Scientist: How does a nanobody grip a surface where greasy side chains sit among charged ones, when burying a charge without a partner is costly? The target is a pentatricopeptide repeat-containing protein from Pentapetalae, possibly just one domain.

Target: MDQYAKRGDIHDTEKMFHKMRQAGYVSRATQYQHLIQEYINAKAPCYGIADRMKADNIFPNKGLANMLAQVNAFKKNVVSDLLD

Starting nanobody: QVQLQESGGGLVQAGGSLRLSCAASGGTISNYNMAWFRQAPGKAREFAAGISARRGRTDYEDSVKGRFTISRDNAKNTMYLQMNSLKPEDTAVYYCAAEWRVRYYNLRLGYLTTYWGKGTQVTVSS

The predicted pose of the binder on its target:
Amino acid sequence: MDQYAKRGDIHDTEKMFHKMRQAGYVSRATQYQHLIQEYINAKAPCYGIADRMKADNIFPNKGLANMLAQVNAFKKNVVSDLLD
Amino acid sequence: QVQLQESGGGLVQAGGSLRLSCAASGGTISNYNMAWFRQAPGKAREFAAGISARRGRTDYEDSVKGRFTISRDNAKNTMYLQMNSLKPEDTAVYYCAAEWRVRYYNLRLGYLTTYWGKGTQVTVSS
Repeated sequence: MDQYAKRGDIHDTEKMFHKMRQAGYVSRATQYQHLIQEYINAKAPCYGIADRMKADNIFPNKGLANMLAQVNAFKKNVVSDLLD
Repeated sequence: QVQLQESGGGLVQAGGSLRLSCAASGGTISNYNMAWFRQAPGKAREFAAGISARRGRTDYEDSVKGRFTISRDNAKNTMYLQMNSLKPEDTAVYYCAAEWRVRYYNLRLGYLTTYWGKGTQVTVSS
């Protein structure tokens, strides 16, 4: 499955997560695990995720911390590698 | 720790312009790679424009090239995003971000050392 098809899955997951959050159903680490898993599946960086979790008063358990380390490996420099 | 505060967002008609500012404190912006990201409701937070710490080189997402210009004023410790020819699809919360210029020397802290502002809303009406 190519990267763009999996990024479509990220879009659908972010859309559902946004609706859940507006309805007050984002209160546990497991809701963030589902979101982060889709970024991992797409091998895509999840920018700002630690700040998003902090805003929801969600702190990682061991499993979520491992997933965060995994997804963060896809993070590029904030600016393109060609700049420095 | 560096703290980032965005300003300059608002409501603007399609084809219009806005200039965003990102004021930094607790750190000197010329030591950081800096960028603007944006996040529309229900979408991933995505890169829009960036400027390198040392050389001040710029990079842009394809959808904003030619319309957006990133810059900085080191004397004011402030980064800017000039946004021209705005389109409804530019509607998002815009976040400034900063990372220390040499991530690879501190890999264990790299994924936790991106500093983010609180965001500023840009709404482009058709």

Colleague: All structures and binding effects here are computed, not measured, and may be mistaken. Numbering runs sequentially along each chain, without an antibody scheme. Initially, the binder's framework residues Phe37, Arg45 and Trp116 rest against target Tyr47, while its CDR3 loop reaches target Asn72, Lys75 and Val78.

Scientist: Would a Ser52Asn+Leu109Asp+Tyr111Ala candidate outcompete the starting nanobody?

Colleague: No, it would plausibly lose. In the parent, CDR2's Ser52 grazes target Val79 and Asp84, while in CDR3 Leu109 has no steady partner and Tyr111 leans on target Asn72. The candidate has no reliable pose, so the cause is unclear.

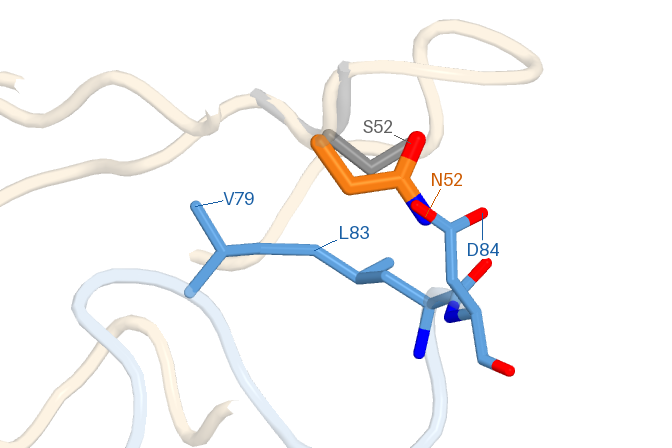
Ser52Asn laid onto the parent's pose near target Val79, Leu83 and Asp84, with the old side chain gray, the new one orange and target residues blue. The close-ups each come from a single predicted structure, whose polar contacts are dashed; the text counts only contacts that most of the models share.

Scientist: Does Ser52Asn+Asp59Phe+Tyr111Ala improve recognition?

Colleague: Yes, predicted recognition improves, and this becomes the parent. Asn52 hydrogen-bonds to target Asp84. Also in CDR2, Phe59 packs against target Val79, which the aspartate only brushed; a ring plausibly suits that greasy neighbor better. Ala111 gives up target Asn72. The pose shifts, trading contacts at target Val78 for bonds from binder Asn33 to the target's Val79 backbone and from the binder's Arg54 backbone to target Asp81. The other two changes just appeared in a loser, which points toward Asp59Phe, although Leu109Asp is also absent now.

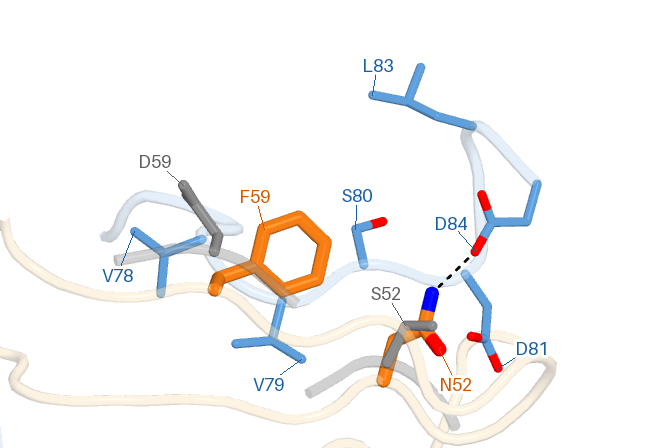
Ser52Asn and Asp59Phe near target Val79, Ser80 and Asp84.

Scientist: Suppose we introduce Ala53Ile+Phe59Pro+Thr114Asn. What happens to binding?

Colleague: Predicted binding decreases. CDR2's Ala53 had a backbone bond to target Asp81, which Ile53 lacks. Pro59 only skims target Leu82 instead of covering Val79, and CDR3's Asn114 loses the threonine's hydrogen bond to target Lys75. The shifted pose gains contacts elsewhere, apparently too little to compensate.

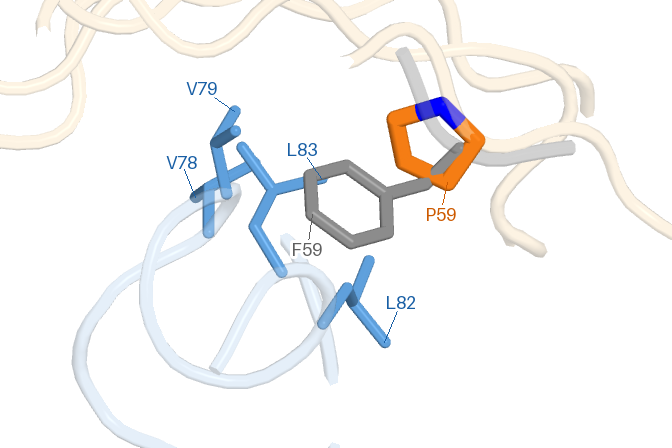
Phe59Pro near target Val79 and Leu82.

Scientist: Should Ile51Arg+Val102Thr+Thr114Phe go into affinity maturation?

Colleague: No, it is predicted to undermine binding. CDR2's Ile51 lay at the edge of target Val79, CDR3's Val102 packed against target Leu82, and Thr114 bonded to target Lys75. Adding charge and polarity near greasy residues may hurt, but without a dependable pose no single change can be blamed.

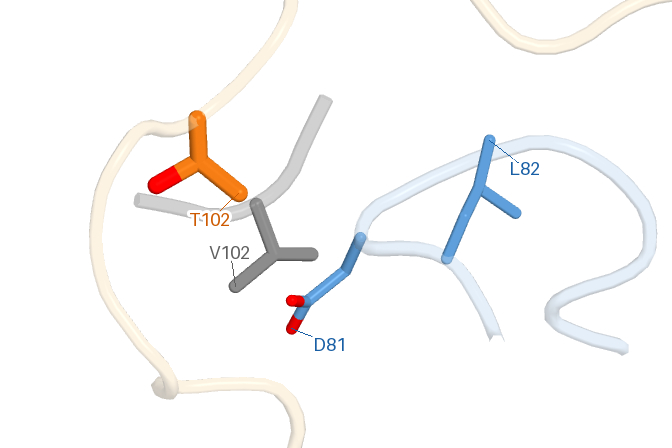
Val102Thr near target Asp81 and Leu82.

Scientist: Evaluate Asn33Asp+Tyr105Leu+Arg108Pro: better, worse or equivalent?

Colleague: A far worse binder by prediction, with no settled pose. CDR1's Asn33 touched target Val79 and bonded to its backbone. Aspartate lacks the amide's hydrogen donor and brings negative charge toward an acidic stretch. Tyr105 and Arg108 had no steady partners, though proline could reshape CDR3.

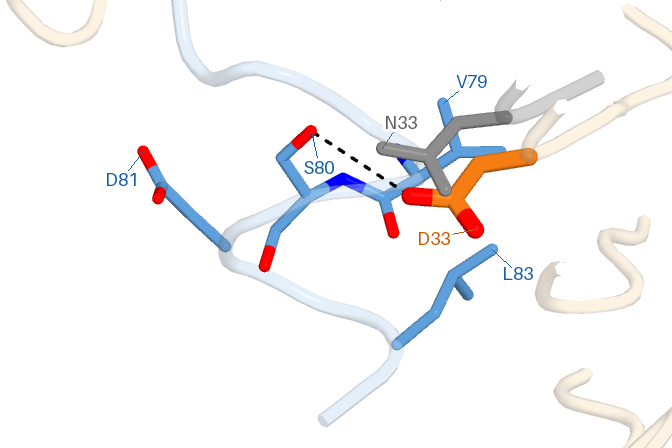
Asn33Asp near target Val79 and Asp81.

Scientist: Would Ile51Ala+Phe59Lys+Leu107Asp beat the parent?

Colleague: No, it is expected to lose badly. Phe59 covered target Val79 and CDR3's Leu107 met target Leu82. Both become charged, while Ala51 trims a marginal contact. No convincing pose emerges, plausibly because charges make poor partners for those hydrocarbon side chains.

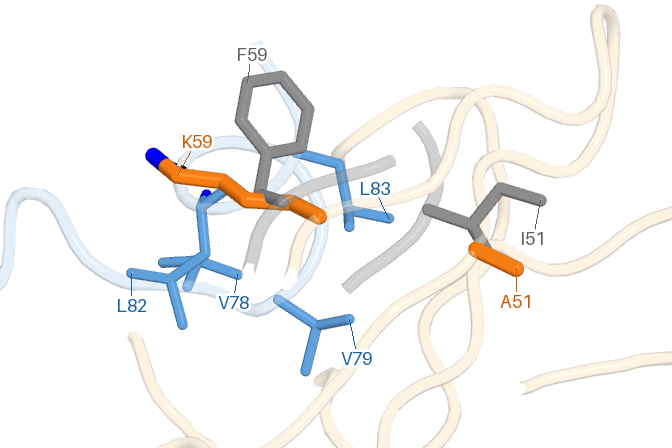
Phe59Lys and Ile51Ala near target Val79 and Leu82.

Scientist: Is the target recognized better with Asn33Gly+Glu99Arg+Asn106His?

Colleague: No, modelled recognition worsens sharply, and the pose is uncertain. Glycine removes the side chain that met target Val79. CDR3's Glu99 formed a salt bridge with target Lys75, which arginine would tend to repel. Asn106 had no stable contact to lose.

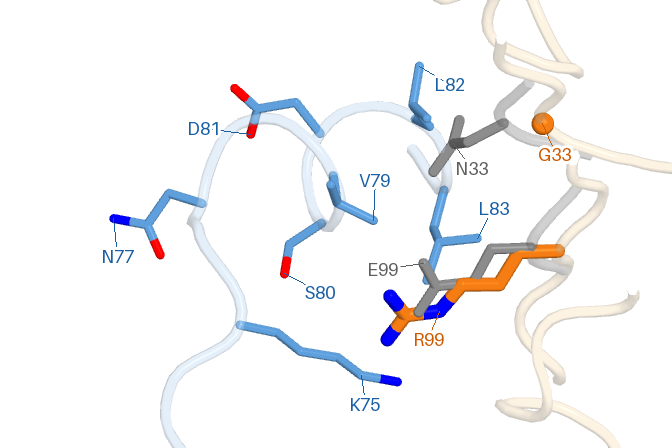
Asn33Gly and Glu99Arg near target Lys75 and Val79.

Scientist: What happens with Asn52Arg+Phe59Arg+Leu112Arg?

Colleague: Computed binding falls steeply, with no trustworthy pose. The parent's Asn52 bonded to target Asp84, Phe59 to Val79 through hydrophobic packing, and CDR3's Leu112 to target Lys75 through its backbone. Arginine might seem suited to an acidic neighborhood, but these may crowd the interface or repel that lysine.

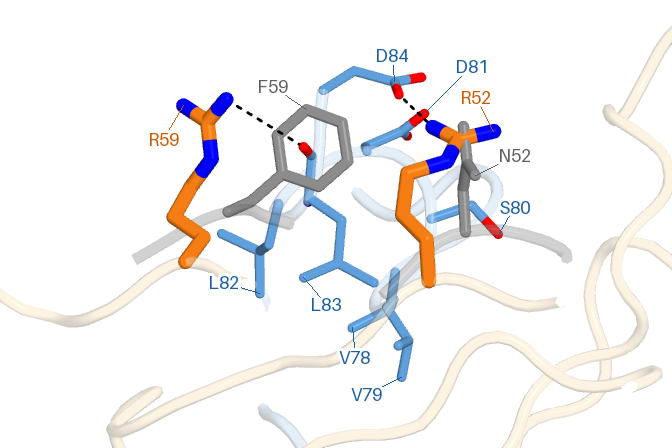
Asn52Arg and Phe59Arg near target Val79 and Asp84.

Scientist: Does Asn52Arg+Phe59Val+Leu107Tyr belong in a maturation round?

Colleague: No, it seems to weaken predicted binding greatly, again leaving the pose unresolved. Arginine replaces the compact partner of target Asp84, valine offers target Val79 less surface, and tyrosine is bulkier than the leucine against target Leu82. Size may matter as well as greasiness.

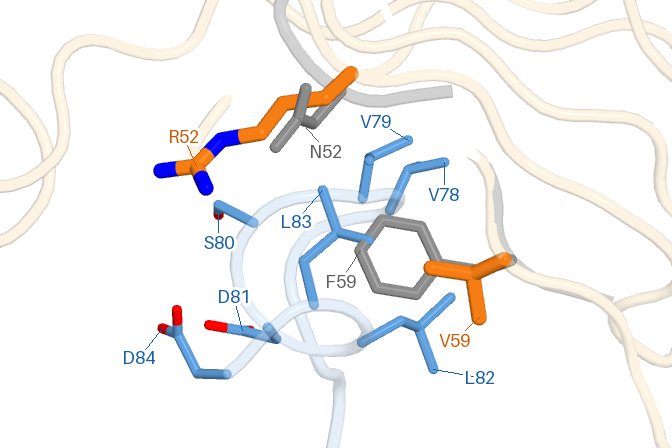
Asn52Arg and Phe59Val near target Val79, Leu82 and Asp84.

Scientist: How does Ile51Val+Arg57Gly+Leu107Phe compare?

Colleague: It is a worse binder in the prediction. Val51 still grazes target Val79, but Gly57 drops CDR2's faint touch on target Asp84, and Phe107 leaves target Leu82 to brush Asn77. The pose moves, breaking the bonds from binder Asn33 and Arg54, which may explain the decline.

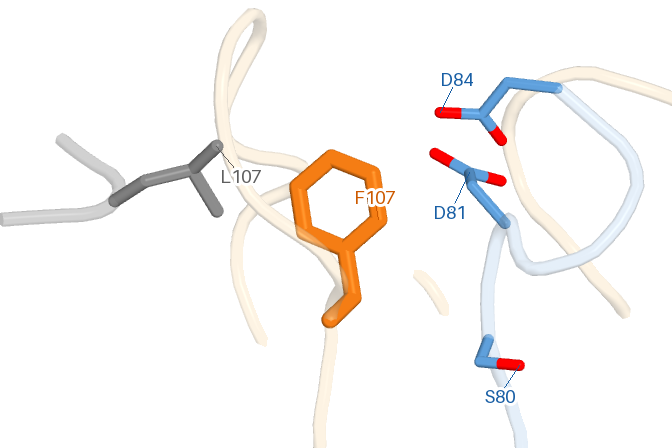
Leu107Phe near target Ser80, Asp81 and Asp84, with the old binder laid onto the new pose.

Scientist: Could Ala53Gly+Arg55Lys+Arg57Leu outcompete the parent?

Colleague: No, it would be expected to lose. Gly53 lacks the backbone bond to target Asp81. Lys55 hardly reaches target Asp84, where arginine packed, and Leu57 loses that residue altogether. Binder Asn33 and Phe47 also lose contacts with target Val79, suggesting that CDR2 supports the neighboring grip.

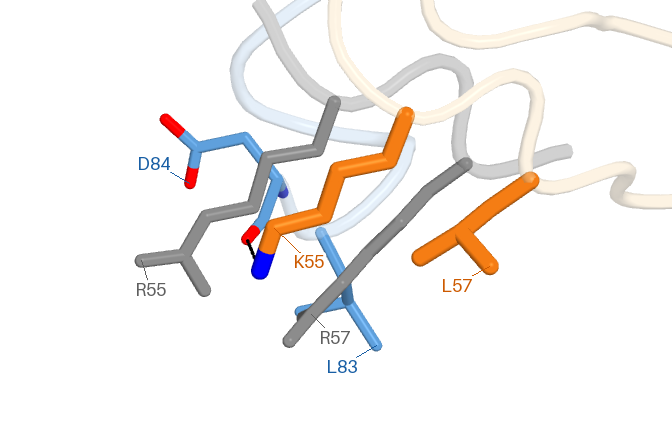
Arg55Lys and Arg57Leu near target Leu83 and Asp84.

Scientist: Does Asn33Tyr+Asn52Leu+Arg54Gly sharpen recognition?

Colleague: No, predicted recognition is much poorer, with no credible pose. The binder gives up the asparagines bonded to target Val79 and Asp84, plus the arginine lying against target Asp81 and Asp84. Those acids plausibly need polar company.

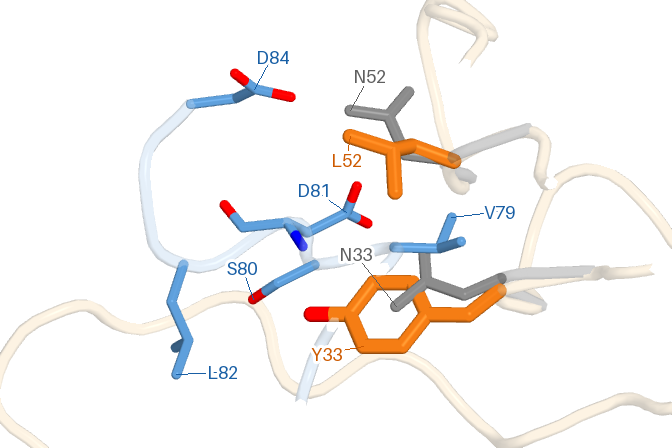
Asn33Tyr and Asn52Leu laid onto the parent's pose near target Val79, Asp81 and Asp84.

Scientist: And if we introduce Glu99Ala+Leu109Asp+Thr114Phe?

Colleague: Predicted binding increases greatly, making this the parent. Glu99 and Thr114 both held target Lys75. Now Ala99 lightly touches target Leu83, Phe114 nestles against target Val79 and Leu83, and position 109 remains without a steady partner. In the shifted pose, binder Asn33 moves from target Val79 to Leu82 and Leu83, and binder Phe59 gains target Val78. Burying this greasy patch plausibly outweighs the lost polar bonds. Yet Thr114Phe and Leu109Asp each appeared in an earlier loser, so the credit belongs to the combination.

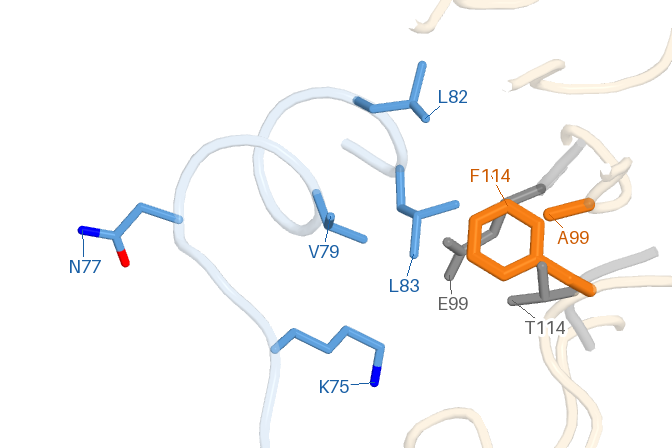
Thr114Phe and Glu99Ala near target Lys75, Val79 and Leu83.

Scientist: Should Arg54Tyr+Asp109Ser+Phe114Tyr go forward for maturation?

Colleague: No, it is predicted to undermine binding severely. Tyr54 loses a slight contact with target Asp84, and Ser109 stays unengaged. Tyr114 leaves target Val79 and Leu83 for Tyr47, bonding to the target backbone at Lys76 and Val78. Its hydroxyl may favor a shifted pose, one in which binder Asn33 and Phe59 also lose greasy contacts.

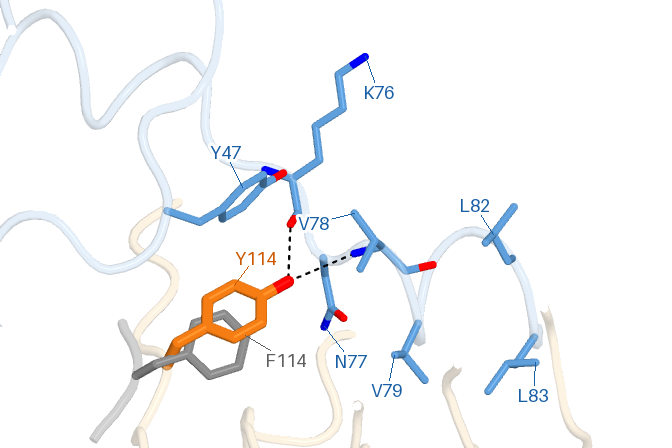
Phe114Tyr near target Tyr47, Lys76, Val78, Val79 and Leu83.

Scientist: What is the verdict on Ile51Arg+Ala99Leu+Phe114Glu?

Colleague: A much worse binder, as modelled. Position 51 still skims target Leu82, and Leu99 adds only glancing contacts beyond target Leu83. Glu114 swaps the ring's packing for a salt bridge to target Lys75 and a bond to the target's Gly48 backbone. The pose shifts, and binder Arg103 loses its salt bridge to target Asp84. The new contacts appear to be poor compensation.

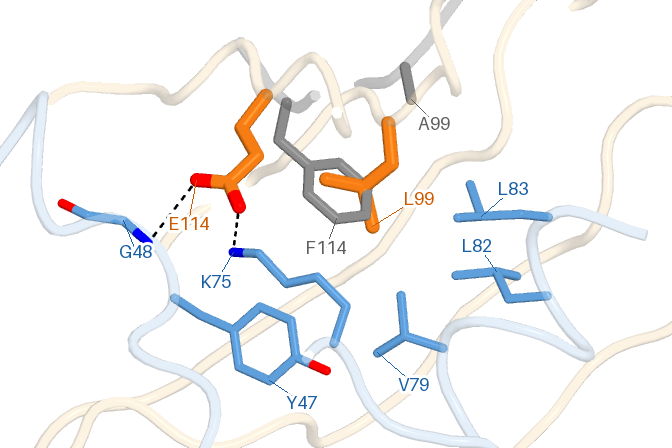
Phe114Glu and Ala99Leu near target Gly48, Lys75, Val79 and Leu83.

Scientist: Would Asn33His+Phe59Trp+Thr113Ile win against the parent?

Colleague: No, it would plausibly lose by a wide margin. His33 abandons target Leu82 and Leu83. Trp59 keeps target Asp81 and Leu82, adding a bond to the Asp81 backbone, but loses Val78. Ile113 leaves target Leu83, and its backbone bonds to target Lys54. The pose is different altogether, perhaps because the larger side chains cannot fit the old one.

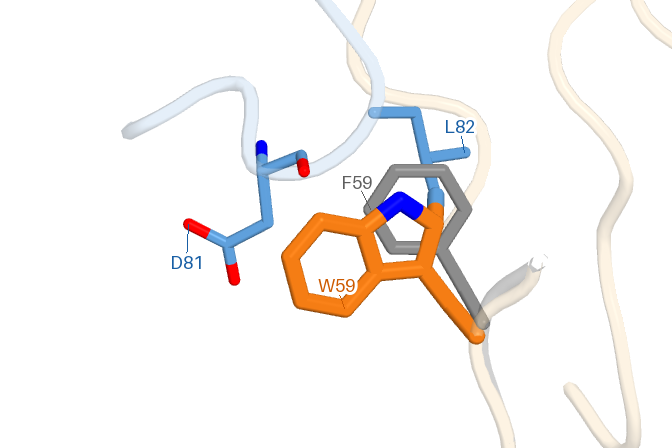
Phe59Trp near target Asp81 and Leu82, with the old binder laid onto the new pose.

Scientist: Which design comes out best?

Colleague: The one carrying Ser52Asn+Asp59Phe+Glu99Ala+Leu109Asp+Tyr111Ala+Thr114Phe. It is predicted to bind far better than the start, with a confidently modelled interface.

Final nanobody: QVQLQESGGGLVQAGGSLRLSCAASGGTISNYNMAWFRQAPGKAREFAAGINARRGRTFYEDSVKGRFTISRDNAKNTMYLQMNSLKPEDTAVYYCAAAWRVRYYNLRDGALTFYWGKGTQVTVSS

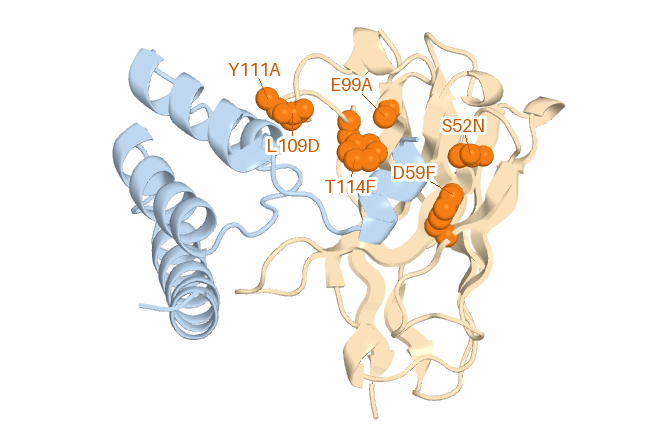
The whole final complex, with the target pale blue, the binder pale orange and side chains that differ from the start as orange spheres.

Scientist: So what does this target want?

Colleague: The predictions favor covering target Val78, Val79, Leu82 and Leu83 with phenylalanines at binder positions 47, 59 and 114, flanked by compact Asn33 and Thr113, with a small residue at 99. Binder Phe37, Arg45 and Trp116 hold target Tyr47. Charges find partners around the patch: binder Glu61 with target Lys76, and binder Arg103 with target Asp84.

They disfavor candidates that replace Phe59 or Phe114, even with another aromatic, that replace Asn33, or that put arginine at 51 or 52. Since changes came in groups, these are trends, but a well-fitted greasy center seems worth more than extra hydrogen bonds.